# Mutating a minibinder against a fungal adrenodoxin homolog

The target was a mitochondrial adrenodoxin homolog from Agaricomycetes.

Target sequence: MAPCTTASSSSCIRSIHSTAVPRHGSITRPKPGTGIKLHFKDSKGAPIKTVEVNEGDDILSIAHEHDIDLEGACEGSVACSTCHVILSQEHYDLLPEPEDDENDMLDMAFGLTDTSRLGCQVKITRELNGMTATLPSATRNMFVDGKKSTHH

Starting binder: DRKERFRRRMYYHMNYLYQIMYERIYNAYRRGASREELRELRYRYERIIEKARERTEKALEKL

Predicted structure:
């Protein structure tokens, strides 16, 4: 049967993200106790995992290294919004402004917030220690349906 | 194999981006955007999607 049944439609993007996405953040983990801490939360604010990372690692590579369910369909090429994360305001303000290509892709993201970034474009620095990265809602279509996808 | 999976995944993602564009244009229409504003918005999104397609093709060449 077609490989893109429930998995490839807009409503299925979430279901193919879990274990089938590329898992190549080719990064190493720091020596325990020496890394920068990053907290991942789900869309309801529940903790998923706290990890230690190296300066310069990007959030998408980190998520893949630690088996956190962040899709990253374009593998960091800024051609998708599926690595969208929502950051704590304090740490968002420390980041350099997103470049035009990132802003363009964020404009197309579901659940865009004032502190949203593409995870592949966020490189960890020491001043980001303790940052929270929240995954956007897993209820695929609820936001779209509420925004009137039914107007079609 | 990896190339083909990437190509297939991004093909569907490009279609998804068009769906988002149409939804955003429709929402702007509902909020009273003028015909000129709607045309500019469509042009803007189409350009964004085309640039994303180009970046996808470049990424594919590297696989």
């Amino acid at each position: 049967m077609a490989p893109c049944t429930t998995a490839s439609s807009s409503s299925c993007i979430r279901s193919i993200h879990s274990t089938a996405v590329p898992r190549h953040g080719s990064i190493t983990r720091p020596k325990p106790g020496t890394g920068i801490k990053l907290h991942f939360k789900d869309s309801k604010g529940a903790p998923i995992k706290t990890v230690e990372v190296n300066e310069g690692d990007d959030i998408l590579s980190i998520a893949h290294e630690h088996d956190i369910d962040l899709e990253g369909a374009c593998e960091g090429s800024v051609a998708c919004s599926t690595c969208h994360v929502i950051l704590s305001q304090e740490h968002y303000d420390l980041l350099p402004e997103p470049e035009d290509d990132e802003n363009d892709m964020l404009d197309m993201a579901f659940g865009l917030t004032d502190t949203s970034r593409l995870g592949c474009q966020v490189k960890i620095t020491r001043e980001l220690n303790g940052m929270t990265a929240t995954l956007p809602s897993a209820t695929r279509n609820m936001f779209v349906d509420g925004k009137k996808s039914t107007h079609h | 194999d990896r190339k083909e999976r990437f190509r297939r995944r991004m093909y569907y993602h490009m279609n998804y981006l068009y769906q988002i564009m149409y939804e955003r244009i429709y929402n702007a229409y509902r909020r009273g955007a003028s015909r000129e504003e709607l045309r500019e918005l469509r042009y803007r999104y189409e350009r964004i999607i085309e640039k994303a397609r180009e970046r996808t093709e470049k990424a594919l060449e590297k696989l």

All structures and binding outcomes here were predicted by computation, and none came from an experiment.

## F6I, Y16W, A52L and R55Y

These binder mutations brought a large predicted loss from the starting design and left no reliable pose. F6 had rested against target C74 and E75, and Y16 against target F110. On the second helix, leucine may have crowded A52's place beside target A79 and M105, while tyrosine could not replace R55's salt bridge to target D101.

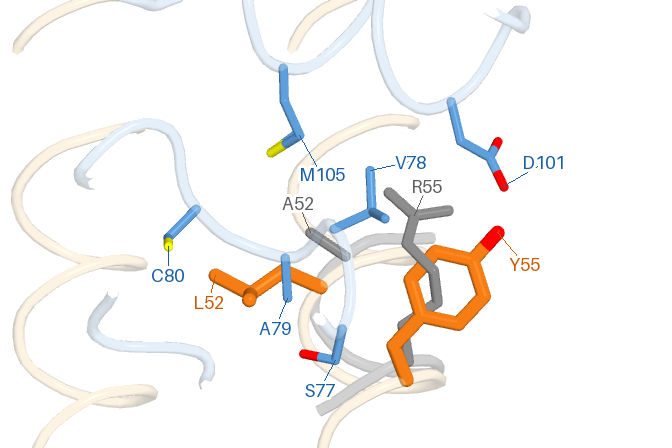
R55Y and A52L overlaid on the earlier pose near target V78, A79 and D101, with old side chains gray, new ones orange and target residues blue. In every panel, a dashed line is a polar contact in that particular model; the text counts only contacts that most of the models share.

## Y12E, E23D, R24K and Y26L

Computed binding stayed about level, and the starting design was retained. K24 preserved arginine's hydrogen bond to the backbone of target D107, as suits another long, positive side chain. The other mutated positions had no lasting target contact before or after.

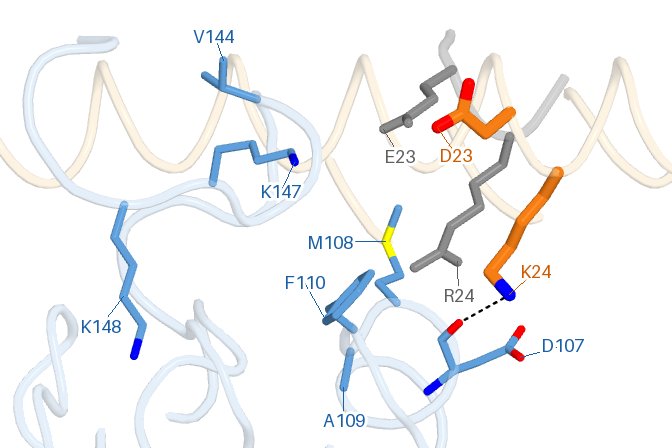
R24K and E23D near target D107, M108 and F110.

## F6K, Y26W, R30K and K51L

This design was predicted to be severely damaging, and its placement was uncertain. Binder positions 26 and 30 had been outside the interface. Likelier causes were the loss of F6's ring against target C74 and E75, and of the charge that paired K51 with target D101 and D104.

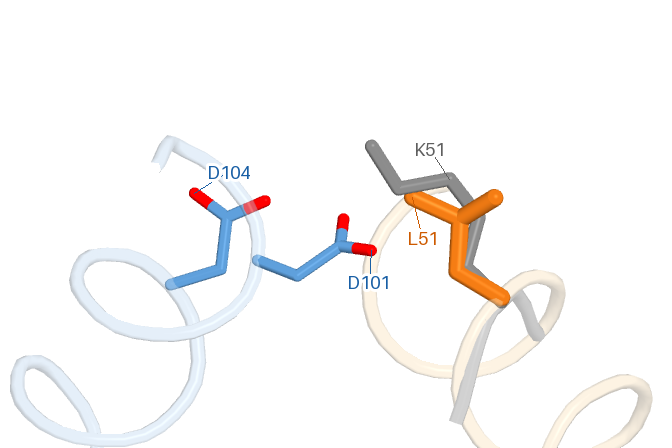
K51L overlaid on the earlier pose beside target D101 and D104.

## Q19R and T56M

Computed binding went down. R19 newly grazed target M142, and M56 packed against target A79, which threonine had only brushed. However, binder F6 and M10 both lost target C74, and M10 also lost target A73. Added bulk may have eased the first helix off this loop.

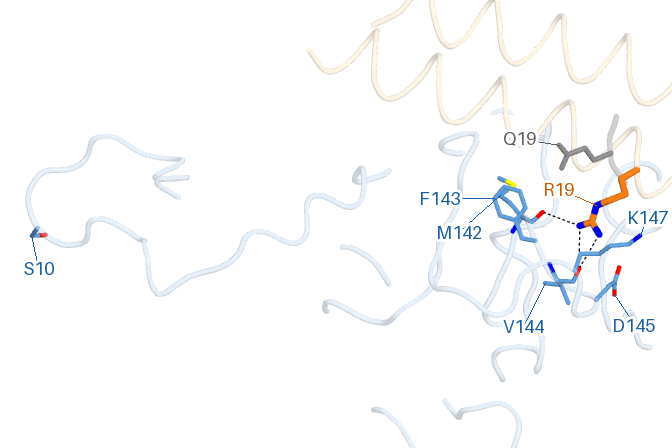
Q19R near target M142, F143 and V144.

## R9K, Y16R, Q19S and I48M

The result was a predicted loss, with no dependable pose. R9 had bonded to the backbone of target A73 and paired with target E75, a double role that lysine may fill poorly. Y16's packing on target F110 and I48's on target D104 were also at stake, whereas Q19 had been free of steady contacts.

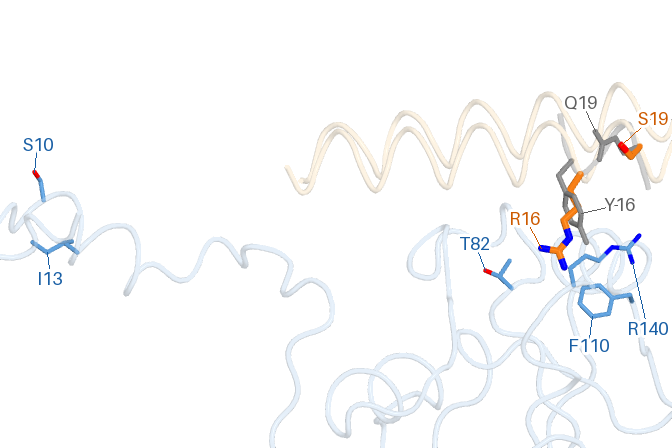
Y16R and Q19S near target T82, F110 and R140.

## F6Y and I20T

This pair gave a predicted gain and became the best design so far. Y6 kept the ring's packing on target C74 and E75 and added hydrogen bonds to the target's C74 backbone and S77. The smaller T20 still met target M108. Tyrosine's hydroxyl was a plausible source of the gain, although the pose shifted and neither mutation was tried alone.

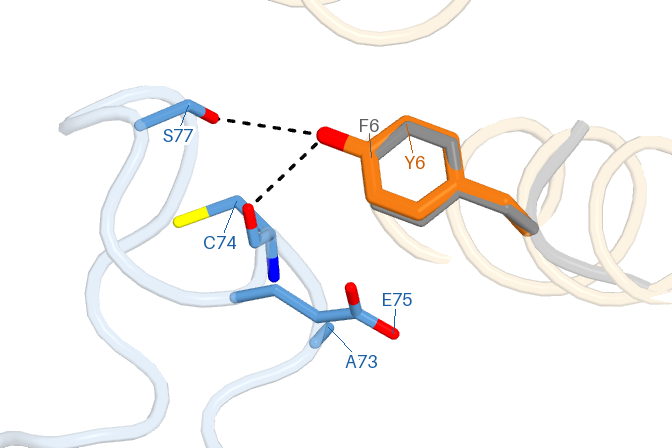
F6Y beside target C74, E75 and S77, with the old binder overlaid on the new pose.

## Y6F, R9H, H13E and R24W

Computed binding fell below that of the best design so far. F6 gave up the hydrogen bonds just acquired, and the shorter H9 lost the salt bridge to target E75 and only skimmed target A73. E13 still lay against target C80. W24 traded backbone hydrogen bonds with target D107 and A109 for packing on target D107 and M108. The weakened hold on the target's A73–S77 loop offered a likely explanation.

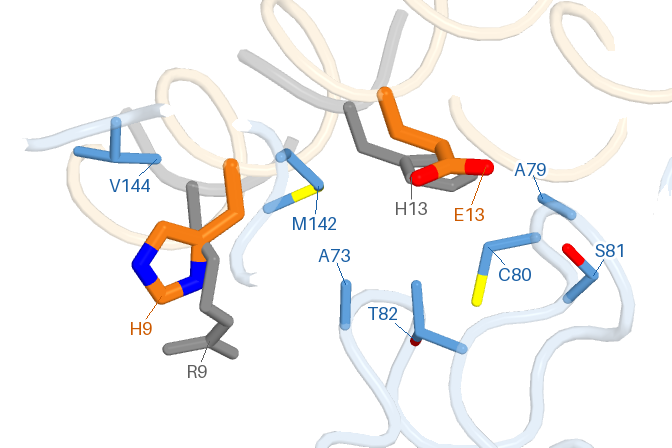
H13E and R9H near target A73, C80 and S81.

## R24E, Y45F, I49M and R55F

A large predicted loss followed, and the binder could not be placed reliably. R24E put a negative charge near target D107, while R55F removed the group that had bonded to the target's V78 backbone and D101. The milder Y45F and I49M both altered residues that had covered target M108.

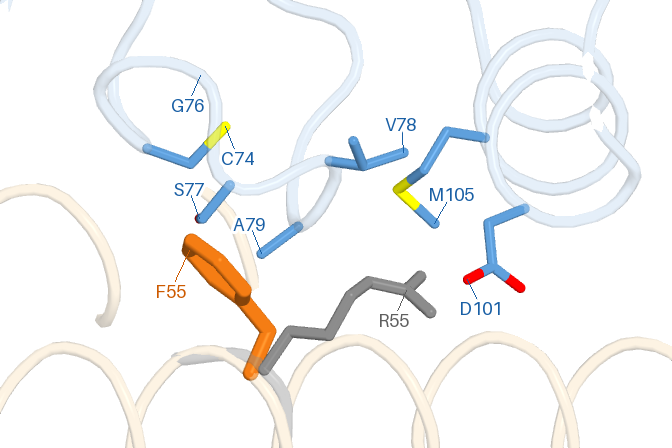
R55F overlaid on the earlier pose near target V78 and D101.

## Y6W, K51N, A52V and T56Y

Computed binding dropped sharply, leaving no trustworthy pose. Tryptophan lacked the hydroxyl of Y6, and asparagine lacked the charge that had linked K51 to target D104. V52 and Y56 both added volume near target A79, where room may have been scarce.

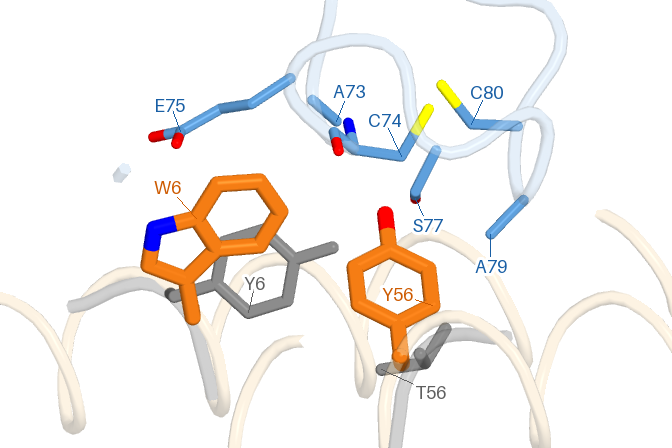
Y6W and T56Y overlaid on the earlier pose near target C74, S77 and A79.

## R2G, R9V, R44K and I48P

These mutations were predicted to be highly damaging, and the pose became uncertain. R2G and R9V stripped away the binder's positive partners for target E75, although R44K kept the charge that had faced target D107. Proline, which lacks a backbone NH, may have disrupted the second helix where I48 had met target D104 and M108.

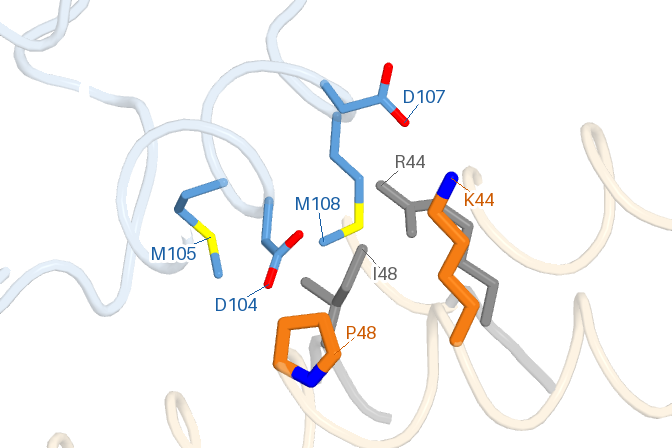
I48P and R44K near target D104, D107 and M108.

## H13E and Q19D

Computed binding went down steeply, with no credible pose. H13 had packed on target C80, while Q19 had only grazed target F143. Added negative charge may have suited this acidic target poorly. Still, E13 had reached target C80 in an earlier design, so the contacts did not fully explain the loss.

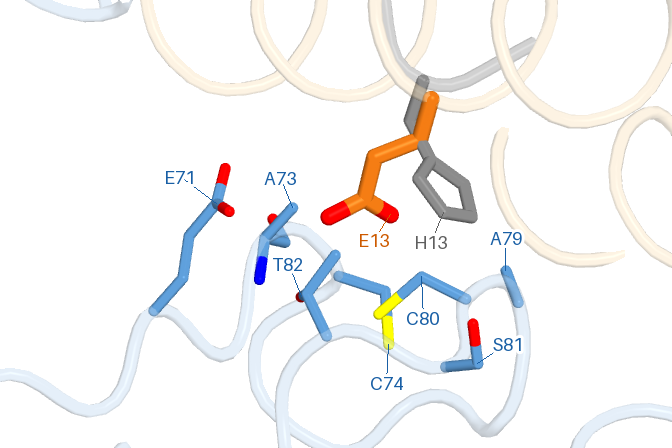
H13E overlaid on the earlier pose near target E71, C80 and T82.

## Q19D, E23L, R24F and R30L

A large predicted gain made this the best design so far, carrying Y6 and T20 forward. E23 had only brushed target R140, but L23 packed on target F110 and V144. F24 exchanged arginine's backbone hydrogen bonds for packing on target M108 and F110. Binder L17 also gained target M105, and T20 gained target F110.

D19 and L30 made no steady contacts, so the gain probably came from covering a nonpolar patch, though no mutation was isolated. The presence of D19 here also made H13E the likelier cause of the preceding loss.

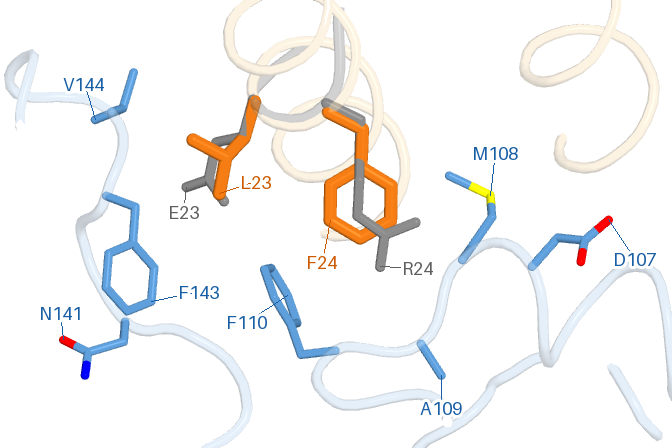
R24F and E23L near target M108, F110 and V144, with the old binder overlaid on the new pose.

## Y6F, T20S, A52P and R55N

Against the new best design, this was a large predicted loss without a reliable pose. F6 lacked the bonding hydroxyl, and S20 offered less surface to target M108 and F110. Proline may have distorted the helix beside target A79 and M105, and asparagine could not reproduce R55's salt bridge to target D101.

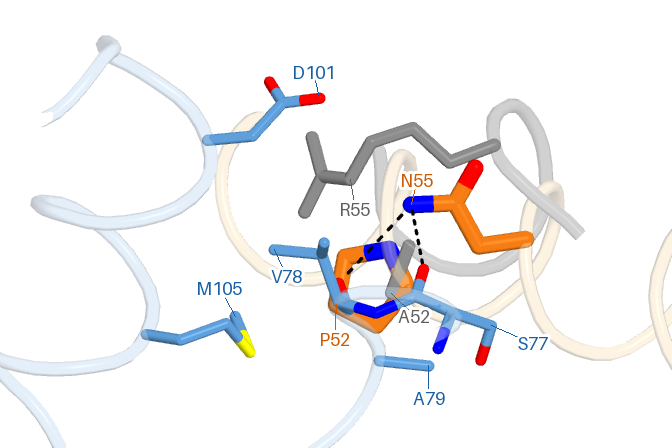
R55N and A52P near target A79, D101 and M105.

## R5M, R8N, Y26F and I48M

Computed binding declined greatly. M48 kept isoleucine's contacts with target D104 and M108, and the other mutated positions stayed off the target. Elsewhere, binder H13 gained target A73 and Y16 packed on target F110, but Y6 lost its hydrogen bond to target S77 and R9 lost its hold on target A73. That loosening may have mattered, although its origin was unclear.

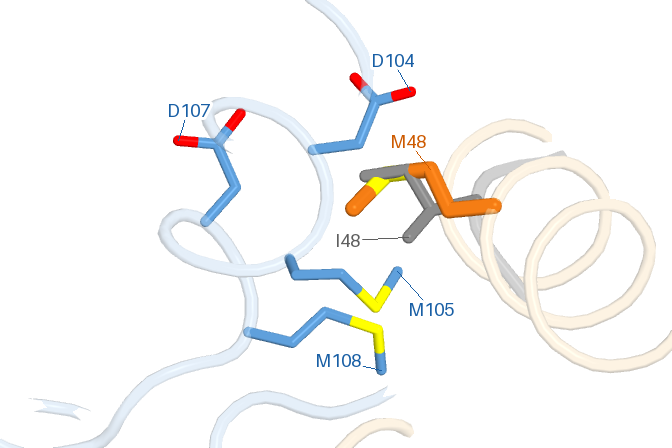
I48M near target D104, M105 and M108.

## R9W, H13Y, R44Y and K51E

The combination was predicted to be very damaging and yielded no dependable pose. R9 and R44 had formed salt bridges with target E75 and D107, respectively, which aromatic rings could not replace. K51E reversed the charge facing target D101 and D104, probably causing repulsion, and Y13 added bulk beside target C80.

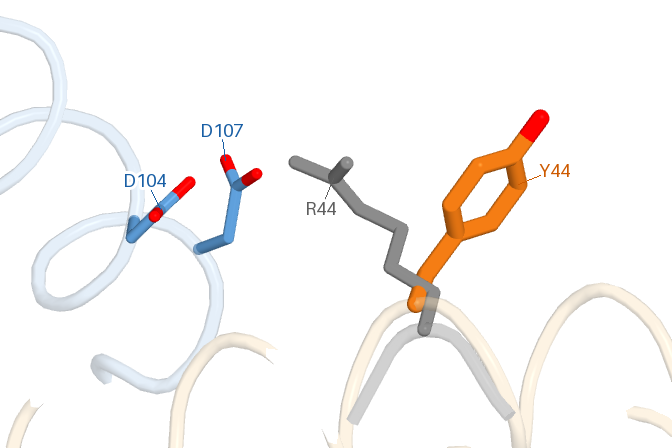
R44Y overlaid on the earlier pose beside target D104 and D107.

## D1S and R53E

Both mutations together were predicted to be tolerated, with little change, and were not carried forward. Neither the binder's N-terminal residue nor position 53 on its second helix engaged the target before or after, which probably explained why even a charge reversal mattered little.

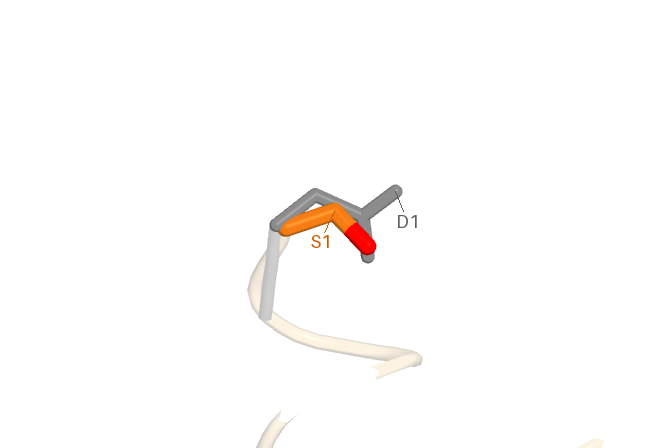
D1S, with the old binder overlaid on the new pose and no target residue near enough to draw.

## Y16H, F24Y, R31H and I48V

Computed binding went down markedly. Y24 kept target M108 and gained a hydrogen bond to the backbone of target A109, but lost its packing on target F110. H16 gave up tyrosine's faint contacts with target F110 and T139. V48 still met target D104 and M108, and position 31 remained outside the interface. Uncovering target F110 may have cost more than the new bond returned.

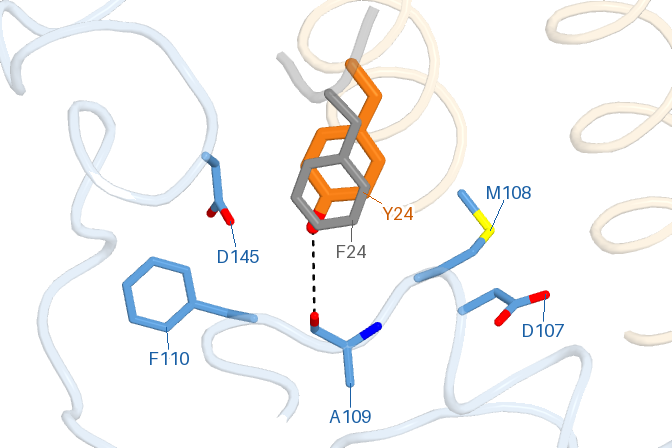
F24Y near target M108, A109 and F110.

## Y16L, I49T, R55F and A59G

This design brought a large predicted loss, and its pose was unresolved. F55 could not bond to target V78 and D101 as arginine had, and T49 put a polar group where isoleucine had covered target M108. Y16 and A59 had touched the target only lightly, though glycine may have weakened the second helix.

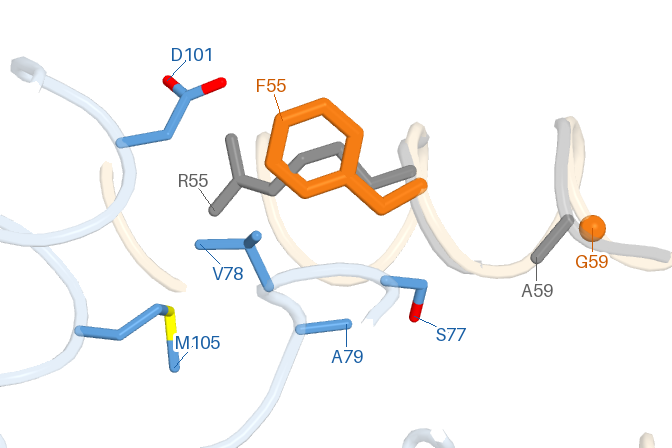
R55F and A59G overlaid on the earlier pose near target S77, V78 and D101.

## The final design and the target's preferences

The best design overall combined F6Y and I20T with Q19D, E23L, R24F and R30L. Its modelled interface was confident, and its predicted binding was far better than at the start.

Final binder: DRKERYRRRMYYHMNYLYDTMYLFIYNAYLRGASREELRELRYRYERIIEKARERTEKALEKL

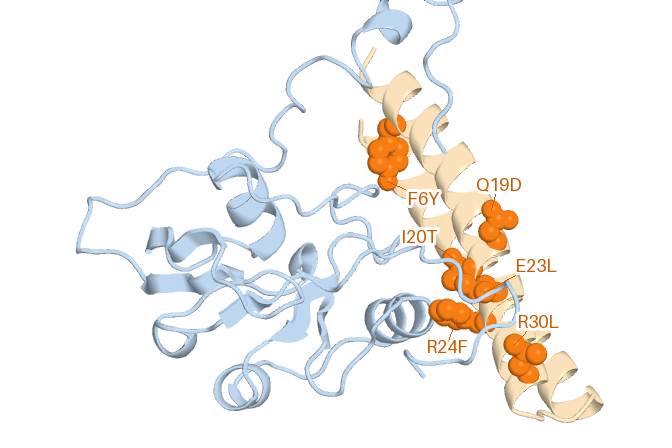
The final complex, with the target pale blue, the binder pale orange and side chains that differ from the start as orange spheres.

Because mutations came in groups, preferences at single positions remained inferences. At the target's A73–C80 loop, the predictions favored tyrosine at binder position 6 for packing and hydrogen bonds, arginines at 2 and 9 for target E75, and M10 and H13 alongside. Over target M105, M108, F110 and V144, they favored nonpolar cover from binder L17, L23, F24, Y45, I48 and I49, helped by T20, with a small alanine at 52. The target's acidic D101, D104 and D107 were best matched by binder R55, K51 and R44.

The predictions disfavored designs that removed or reversed those positive charges, put proline in the second helix, added bulk near target A79 or placed glutamate at binder position 13. A new contact was no assurance of a predicted gain when the binder also loosened its hold on the target's loop or on target F110.